# Fitting a minibinder to the strand edge of a RelE/StbE toxin

An exposed beta strand poses two chemical problems at once. Its backbone needs precisely aligned hydrogen-bond partners, while its side chains, here a mix of greasy, polar and charged groups, each need a suitable neighbour. An 86-residue minibinder faced such a site on a bacterial mRNA interferase, a RelE/StbE family toxin from a type II toxin-antitoxin system.

Target sequence: MVLYKTPSFIRAAKQLIKKNPYISNDFKNTLEKLAEDPFDAQLKTHKLKGRLFGSYACSVNYEIRIIFQLIKDDDKREKIILFEGIGTHDNVY

Starting binder: MYEFYLEIVDSLKDDDEKFAFLKYLAAKMIEMSGGRIPVSTKRITDSDGEKYLALSYGGDHFAFDSARELTEWQVQFLKEIEAANQ

Predicted starting complex, target first:
């Protein structure tokens, strides 16, 4: 899987890590697992409903979630993870 | 100099012309980085039909909602490289 990041995701991730430096390793490990298999059991990936329908959420830790879409780029034979958001449960849903 | 690129992208009417301009800016990023870092652009469409403009810079990949947003990122990058080279 190839990981694509939006500017808003990058800003949110930087702010979150600045406030919570202890999640830095969990964040890196989560991105590595997503690149390998977005449905790895440790990620606890699930489909979202409502206005975020079509997106997925996974867990960085107990509190922090990443919101993403899965995209297949047939022209380049790429499987893409598009990161849309990161934050606490209440802030991303 | 670089801010006028934002006026250019805003003046273009056609998505293909905007994309051609974004490819020109990607080539400019390569030039200003001394030719050492690969830069490319492409168009992607998500499963809901929403379109994004992708930028690959080295091993990093970014997705933008509009030509203006991507141009803003490229402009900021070019400004920072110019400042670092002084």
């Amino acid at each position: 899987m190839v990981l694509y990041k939006t500017p808003s995701f990058i800003r949110a991730a930087k702010q979150l890590i600045k406030k919570n430096p202890y999640i830095s390793n969990d964040f890196k490990n989560t991105l590595e697992k997503l690149a390998e298999d977005p449905f790895d059991a440790q990620l606890k990936t699930h489909k979202l409903k409502g206005r975020l329908f079509g997106s997925y959420a996974c867990s960085v830790n107990y509190e922090i979630r990443i919101i993403f879409q899965l995209i297949k780029d047939d022209d380049k034979r790429e499987k893409i993870i598009l990161f849309e958001g990161i934050g606490t449960h209440d802030n991303v849903y | 100099m670089y801010e006028f690129y934002l006026e250019i992208v805003d003046s273009l009417k056609d998505d293909d012309e905007k994309f051609a301009f974004l490819k020109y800016l990607a080539a400019k990023m390569i030039e200003m980085s001394g030719g050492r870092i690969p830069v490319s652009t492409k168009r992607i469409t998500d499963s809901d039909g929403e379109k994004y403009l992708a930028l690959s810079y080295g091993g990093d990949h970014f997705a933008f909602d509009s030509a203006r947003e991507l141009t803003e990122w490229q402009v900021q990058f070019l400004k920072e490289i110019e400042a670092a080279n002084q």

Every structure and outcome here was computed from a predicted interface, and none was measured.

In the starting model, His61 and Ala63 on the binder's third strand paired with the backbone of target Lys5. Binder Lys42 lay against target Tyr4, hydrogen-bonded to it, and formed salt bridges with target Asp73 and Glu78. Each candidate mutated the current lead, meaning the best binder so far.

## 1. Ile44 to Lys, Phe62 to Tyr

Ile44, on the binder's first strand, grazed target Ile80, and Phe62, on the third, rested on target Ile10. The variant was predicted to bind less strongly than the starting design and was dropped.

No reliable bound arrangement emerged. Adding a charge and a hydroxyl near hydrocarbon side chains may have been costly, but the two effects could not be separated.

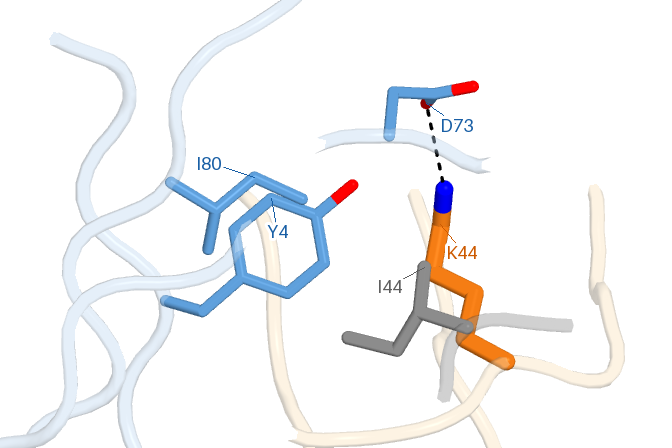
Ile44 to Lys near target Tyr4, Asp73 and Ile80, with the old side chain gray, the new one orange and target residues blue. These views use one predicted model apiece and draw its polar contacts as dashes; the text goes by what most predictions agree on, which may be fewer bonds.

## 2. Tyr52 to Met, Ala63 to Val

Second-strand Tyr52 lay against target Leu82, while Ala63 touched target Tyr4 alongside its backbone bond. Placed in the current lead, these mutations left predicted binding about where it was, and neither was kept.

Met52 still met target Leu82, and Val63 reached it too, while binder Asp46 lost touch with target Ile71. Rearranging the hydrophobic cover here apparently offered little.

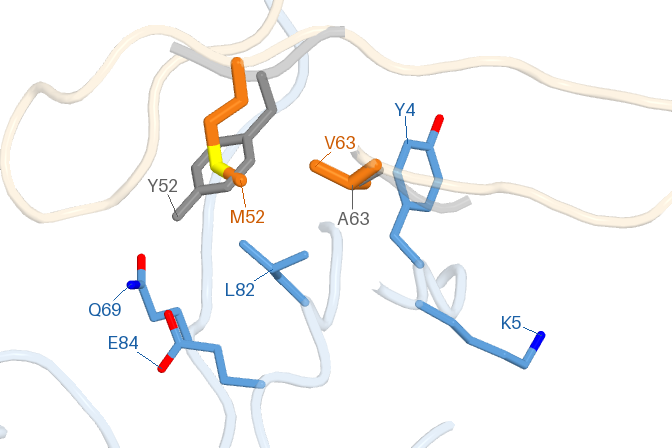
Ala63 to Val and Tyr52 to Met, with target Tyr4, Lys5, Gln69, Leu82 and Glu84.

## 3. Tyr52 to Arg, Asp60 to Glu

Tyr52 leaned on target Leu82, and third-strand Asp60 had no steady partner. Together the mutations produced a large gain in predicted binding, and this candidate became the current lead.

Arg52 formed a salt bridge with target Glu84, and Glu60 formed another with target Lys5. Binder Phe62 also settled against that lysine, although Asp46 lost its hydrogen bond to target Gln69 and its contact with target Ile71. Long side chains reaching opposite charges probably drove the gain, in unknown shares.

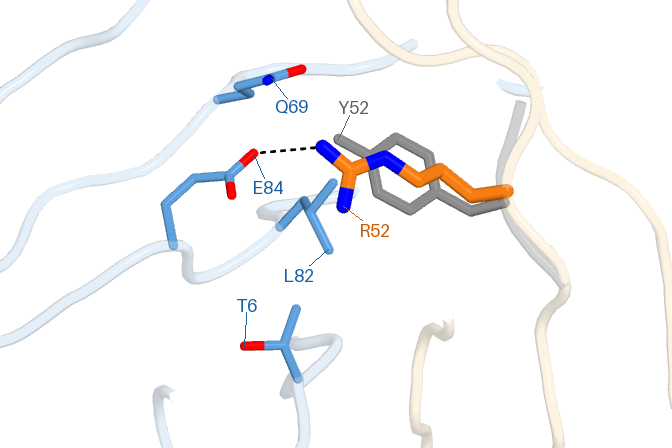
Tyr52 to Arg, with target Thr6, Gln69, Leu82 and Glu84.

## 4. Leu6 to Ile, Tyr24 to Phe

These residues sat in the binder's first and second helices, without lasting target contacts. Swapping them did not appreciably alter modelled binding, so the lead stood.

Neither replacement engaged the target, as expected for conservative changes outside the interface.

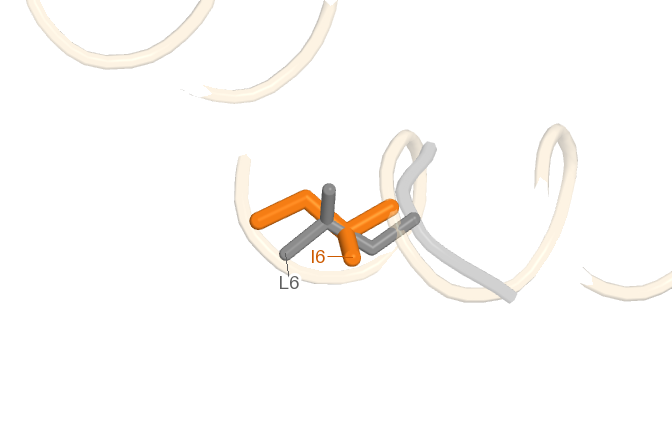
Leu6 to Ile, with no target residue near enough to draw.

## 5. Asp46 to Ser, Ala63 to Val

First-strand Asp46 touched target Gln69 and sat near the like charge of target Glu84. Ala63 held its backbone bond to target Lys5. With both mutations, predicted affinity fell, and they were discarded.

Ser46 only brushed target Gln69, Ile71 and Leu82, while Val63 packed against target Tyr4 and Leu82. Binder Ser47 gained a hydrogen bond to the backbone of target Gly54, and Phe62 left target Lys5. Since valine had been tolerated in candidate 2, serine was the likelier cause, despite removing a possible repulsion.

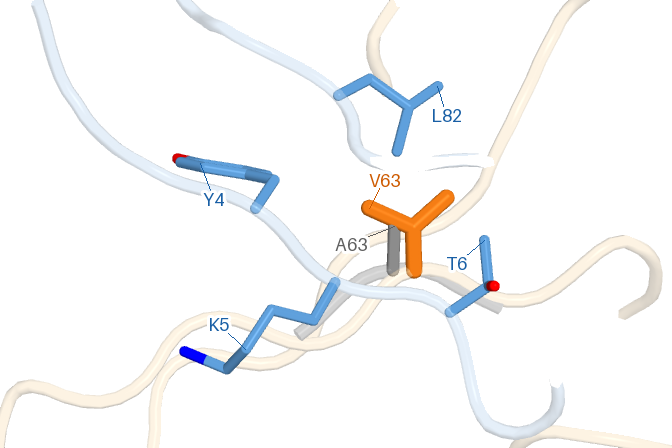
Ala63 to Val, with target Tyr4, Lys5, Thr6 and Leu82.

## 6. Ser56 to Val, His61 to Gly, Ala63 to Ser

Second-strand Ser56 skimmed target Tyr4. His61 covered target Val2 and Tyr4 and, like Ala63, paired with target Lys5. The variant was computed to bind far less strongly than the current lead.

Val56 stayed marginal, both backbone pairings survived, and Gly61 added one with target Leu3. But the histidine's packing vanished, binder Lys42 let go of target Tyr4, and Phe62 left target Lys5. Backbone bonds seemingly could not make up for lost side-chain packing, and glycine may also have loosened the strand.

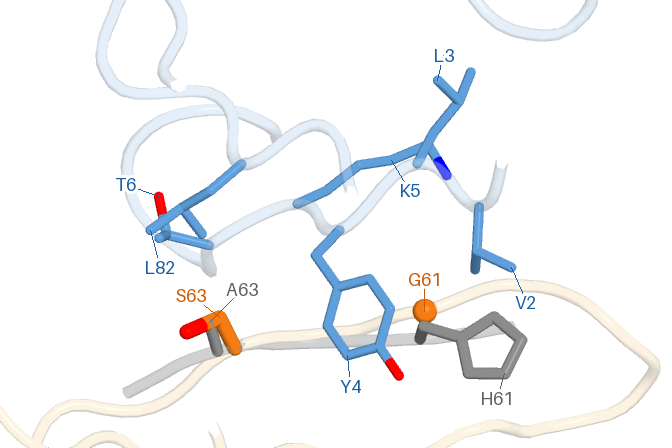
His61 to Gly and Ala63 to Ser, with target Val2 through Thr6 and Leu82.

## 7. Lys42 to Arg, Arg52 to His

First-strand Lys42 engaged target Tyr4, Asp73 and Glu78, while Arg52 paired with target Glu84. The mutations shifted predicted binding unfavorably and were not kept.

Arg42 preserved the hydrogen bond and salt bridges but lay against target Lys76 instead of Tyr4. His52 touched target Leu82 without bridging to Glu84. Binder Asp46 recovered its starting contacts, and Phe62 left target Lys5. Losing the charge pair to a shorter, mostly neutral histidine was a plausible cause, though Arg42 may have contributed.

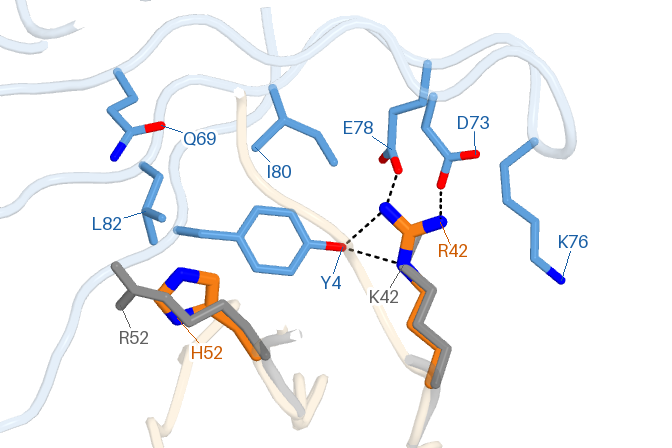
Lys42 to Arg and Arg52 to His, with target residues including Tyr4, Asp73, Lys76, Glu78 and Leu82.

## 8. Ile44 to Ala, Asp46 to Gly

In the current lead, Ile44 rested on target Tyr4 and Asp46 on target Gln69. Introducing the pair produced a large loss in predicted binding.

The binder could not be placed with confidence. Trimming two side chains on one strand may have both removed packing and made the strand too flexible.

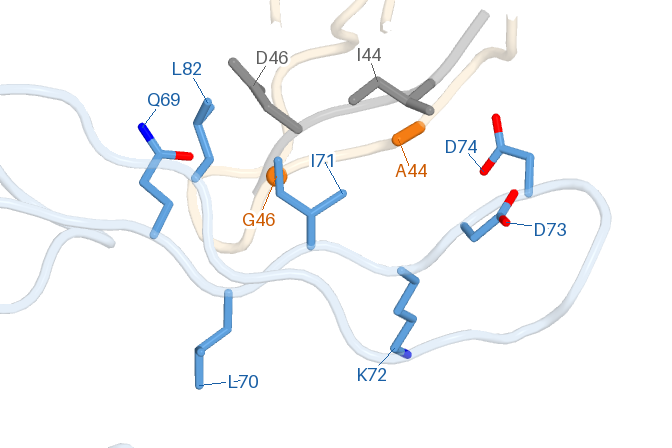
Asp46 to Gly and Ile44 to Ala, with target Gln69 through Asp74 and Leu82.

## 9. Ser47 to Ala, Leu70 to Ala

Loop residue Ser47 made backbone and side-chain hydrogen bonds to target Gln69. Binder Leu70, in the third helix, had no stable target contact. The swap boosted predicted binding, and both mutations were carried forward.

Ala47 kept the backbone bond and nestled against target Gln69. Binder Trp73 now covered target Pro7 and Ile10, and Arg52 met target Leu82, while Lys42 released target Tyr4 and Asp46 released target Gln69. A smaller residue at 70 may have let the helix settle closer, but neither mutation was tested alone.

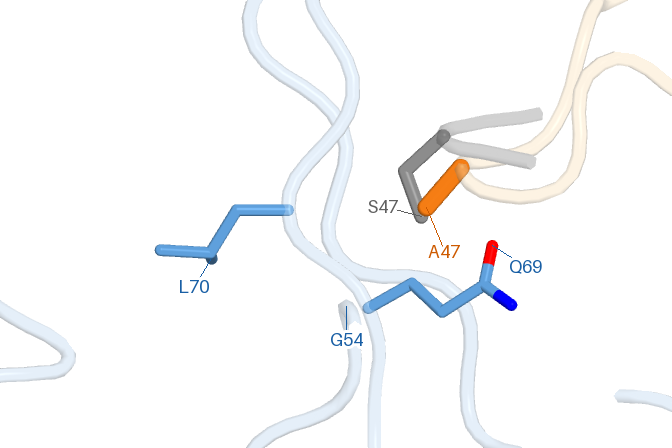
Ser47 to Ala, with target Gly54, Gln69 and Leu70.

## 10. Leu6 to Ile, Thr71 to Ala

Neither first-helix Leu6 nor third-helix Thr71 consistently touched the target. With these mutations, expected affinity held roughly steady, and the lead was unchanged.

The new residues also stayed off the interface. Binder Lys42 regained target Tyr4 and Arg52 slipped off target Leu82, with no evident net effect.

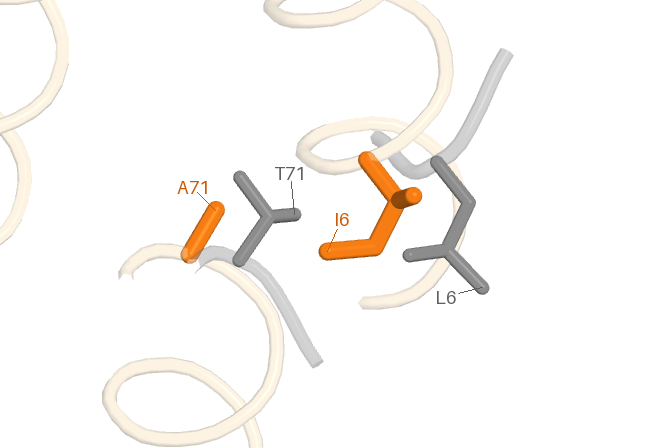
Leu6 to Ile and Thr71 to Ala, with no target residue near enough to draw.

## 11. Arg52 to Tyr, Glu60 to Arg, Phe62 to Leu

Arg52 lay on target Leu82, Glu60 paired with target Lys5, and Phe62 covered target Ile10. The variant was predicted to bind far less strongly than the current lead.

No dependable complex was available to explain this. Arg60 would likely repel target Lys5, tyrosine could not offer target Glu84 a charge, and leucine might fit target Ile10 less well.

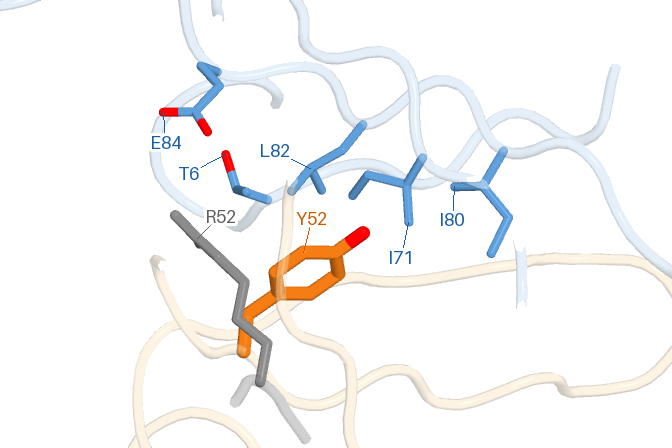
Arg52 to Tyr, laid onto the earlier design's pose, with target Thr6, Ile71, Ile80, Leu82 and Glu84.

## 12. Ser56 to Gln, Glu69 to Ala

Ser56 lightly touched target Tyr4, and third-helix Glu69 leaned on target Pro7. The mutations moved computed binding in an unfavorable direction and were dropped.

Neither new residue held a target contact, and binder Trp73 lost target Ile10. This suggested that the helix's packing was useful. Even glutamate can supply such packing through its methylene groups.

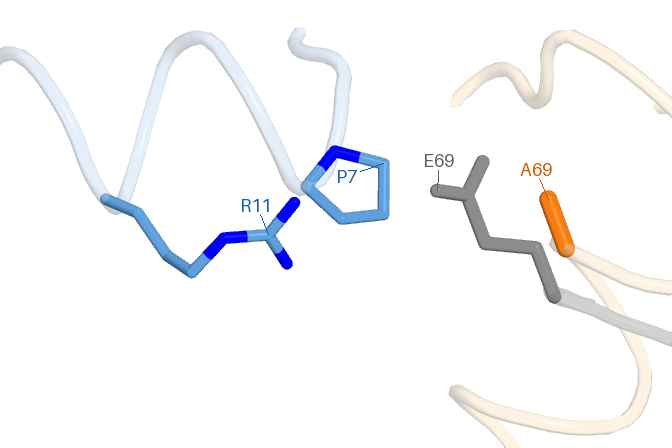
Glu69 to Ala, with target Pro7 and Arg11.

## 13. Ala54 to Leu, Ala63 to Asp

Both alanines, on the second and third strands, sat against target Tyr4, with Ala63 also pairing to target Lys5. Replacing them produced a large loss in modelled binding.

The binding geometry became uncertain. Leucine may have crowded the tyrosine, or aspartate may have buried an unpartnered charge.

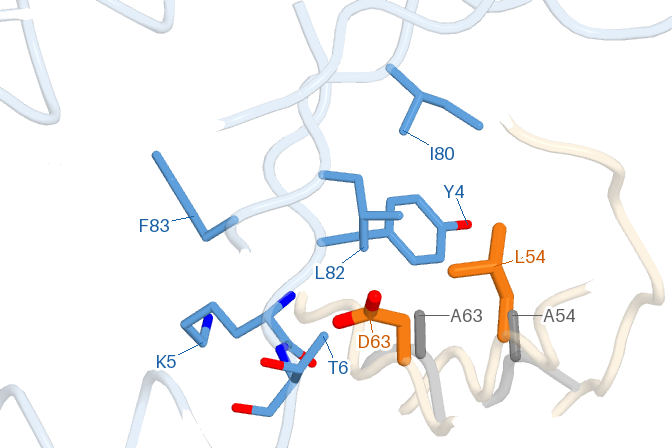
Ala63 to Asp and Ala54 to Leu, laid onto the earlier design's pose, with target residues including Tyr4, Lys5, Ile80 and Leu82.

## 14. Arg52 to Leu, His61 to Leu, Phe64 to Trp

Arg52 touched target Leu82, His61 covered target Val2 and Tyr4, and third-strand Phe64 rested on target Pro7. The combination severely impaired predicted binding.

With no trustworthy pose, the cause remained open. Leucine offers neither arginine's charge nor histidine's flat ring, and tryptophan may have been too bulky.

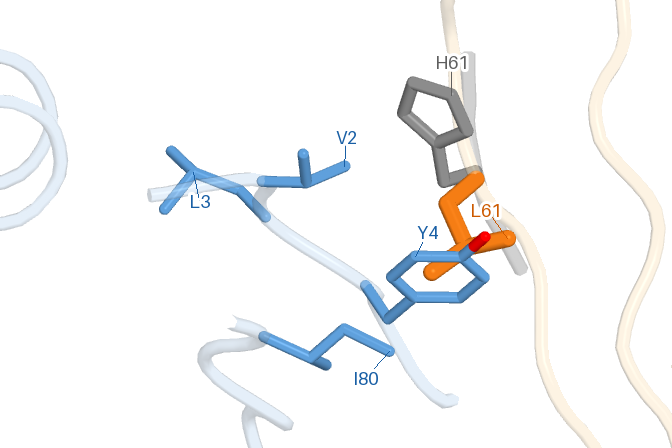
His61 to Leu, laid onto the earlier design's pose, with target Val2, Leu3, Tyr4 and Ile80.

## 15. Glu60 to His, Trp73 to Met

Glu60 bridged to target Lys5, and third-helix Trp73 covered target Pro7 and Ile10. When the binder carried both mutations, predicted affinity stayed about level, and the lead was retained.

Both replacements only grazed those partners, so the contacts did not explain the tolerance. Neither the salt bridge nor the tryptophan appeared indispensable.

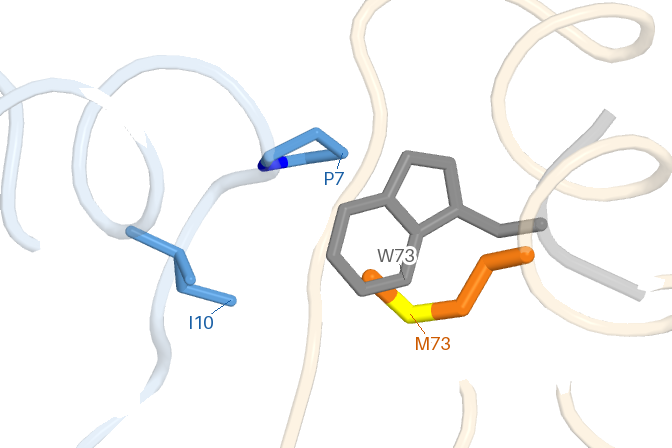
Trp73 to Met, with target Pro7 and Ile10.

## 16. Glu7 to Asp, Asp48 to Asn, Phe77 to Leu

Glu7 and Phe77, in the first and third helices, had no steady target partners, while loop residue Asp48 brushed target Phe53 and Gln69. The variant was predicted to bind more strongly than the current lead and replaced it.

Asn48 added only a faint touch on target Gly54, and Asp7 and Leu77 stayed uninvolved. Binder Lys42 regained its hydrogen bond and packing with target Tyr4, and Asp46 returned to target Gln69. The benefit may have been indirect, since the mutated residues' own contacts hardly accounted for it.

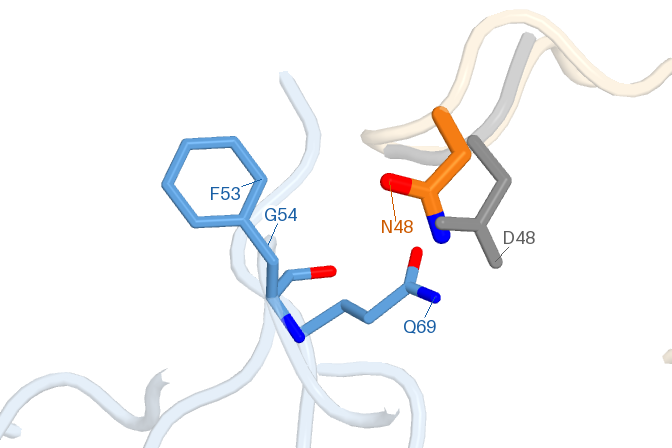
Asp48 to Asn, with target Phe53, Gly54 and Gln69.

## What this target asked of a binder

Candidate 16 was the best overall, with a confidently modelled interface and far better predicted binding than the start. It combined Tyr52 to Arg, Asp60 to Glu, Ser47 to Ala, Leu70 to Ala, Glu7 to Asp, Asp48 to Asn and Phe77 to Leu.

Final binder: MYEFYLDIVDSLKDDDEKFAFLKYLAAKMIEMSGGRIPVSTKRITDANGEKRLALSYGGEHFAFDSAREATEWQVQLLKEIEAANQ

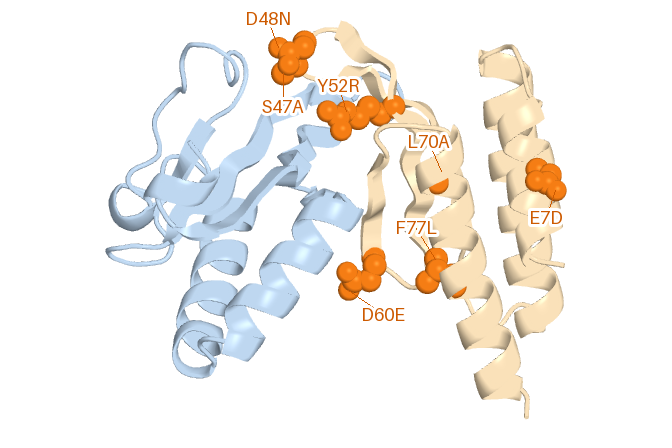
The final complex, with the target pale blue, the binder pale orange and side chains that differ from the start as orange spheres.

The predictions favored a strand paired with target Lys5 through binder positions 61 and 63, supported by closely fitted side chains. Around target Tyr4, that meant a histidine ring at 61 and small nonpolar residues at 54 and 63. Over target Pro7 and Ile10, it meant phenylalanines at 62 and 64, backed by helix residues Glu69 and Trp73, though methionine was tolerated at 73.

Around this core, the models favored complementary charges: Lys42 for target Asp73 and Glu78, Arg52 for target Glu84 and, less critically, Glu60 for target Lys5. Binder Asp46 and Ala47 held target Gln69.

Because the mutations came in groups, the warnings for individual positions remained inferences. The predictions disfavored candidates that stripped side chains from 44, 46, 61 or 69, put charge at 44 or 63, reversed it at 60, removed it at 52, or added bulk at 54 or 64.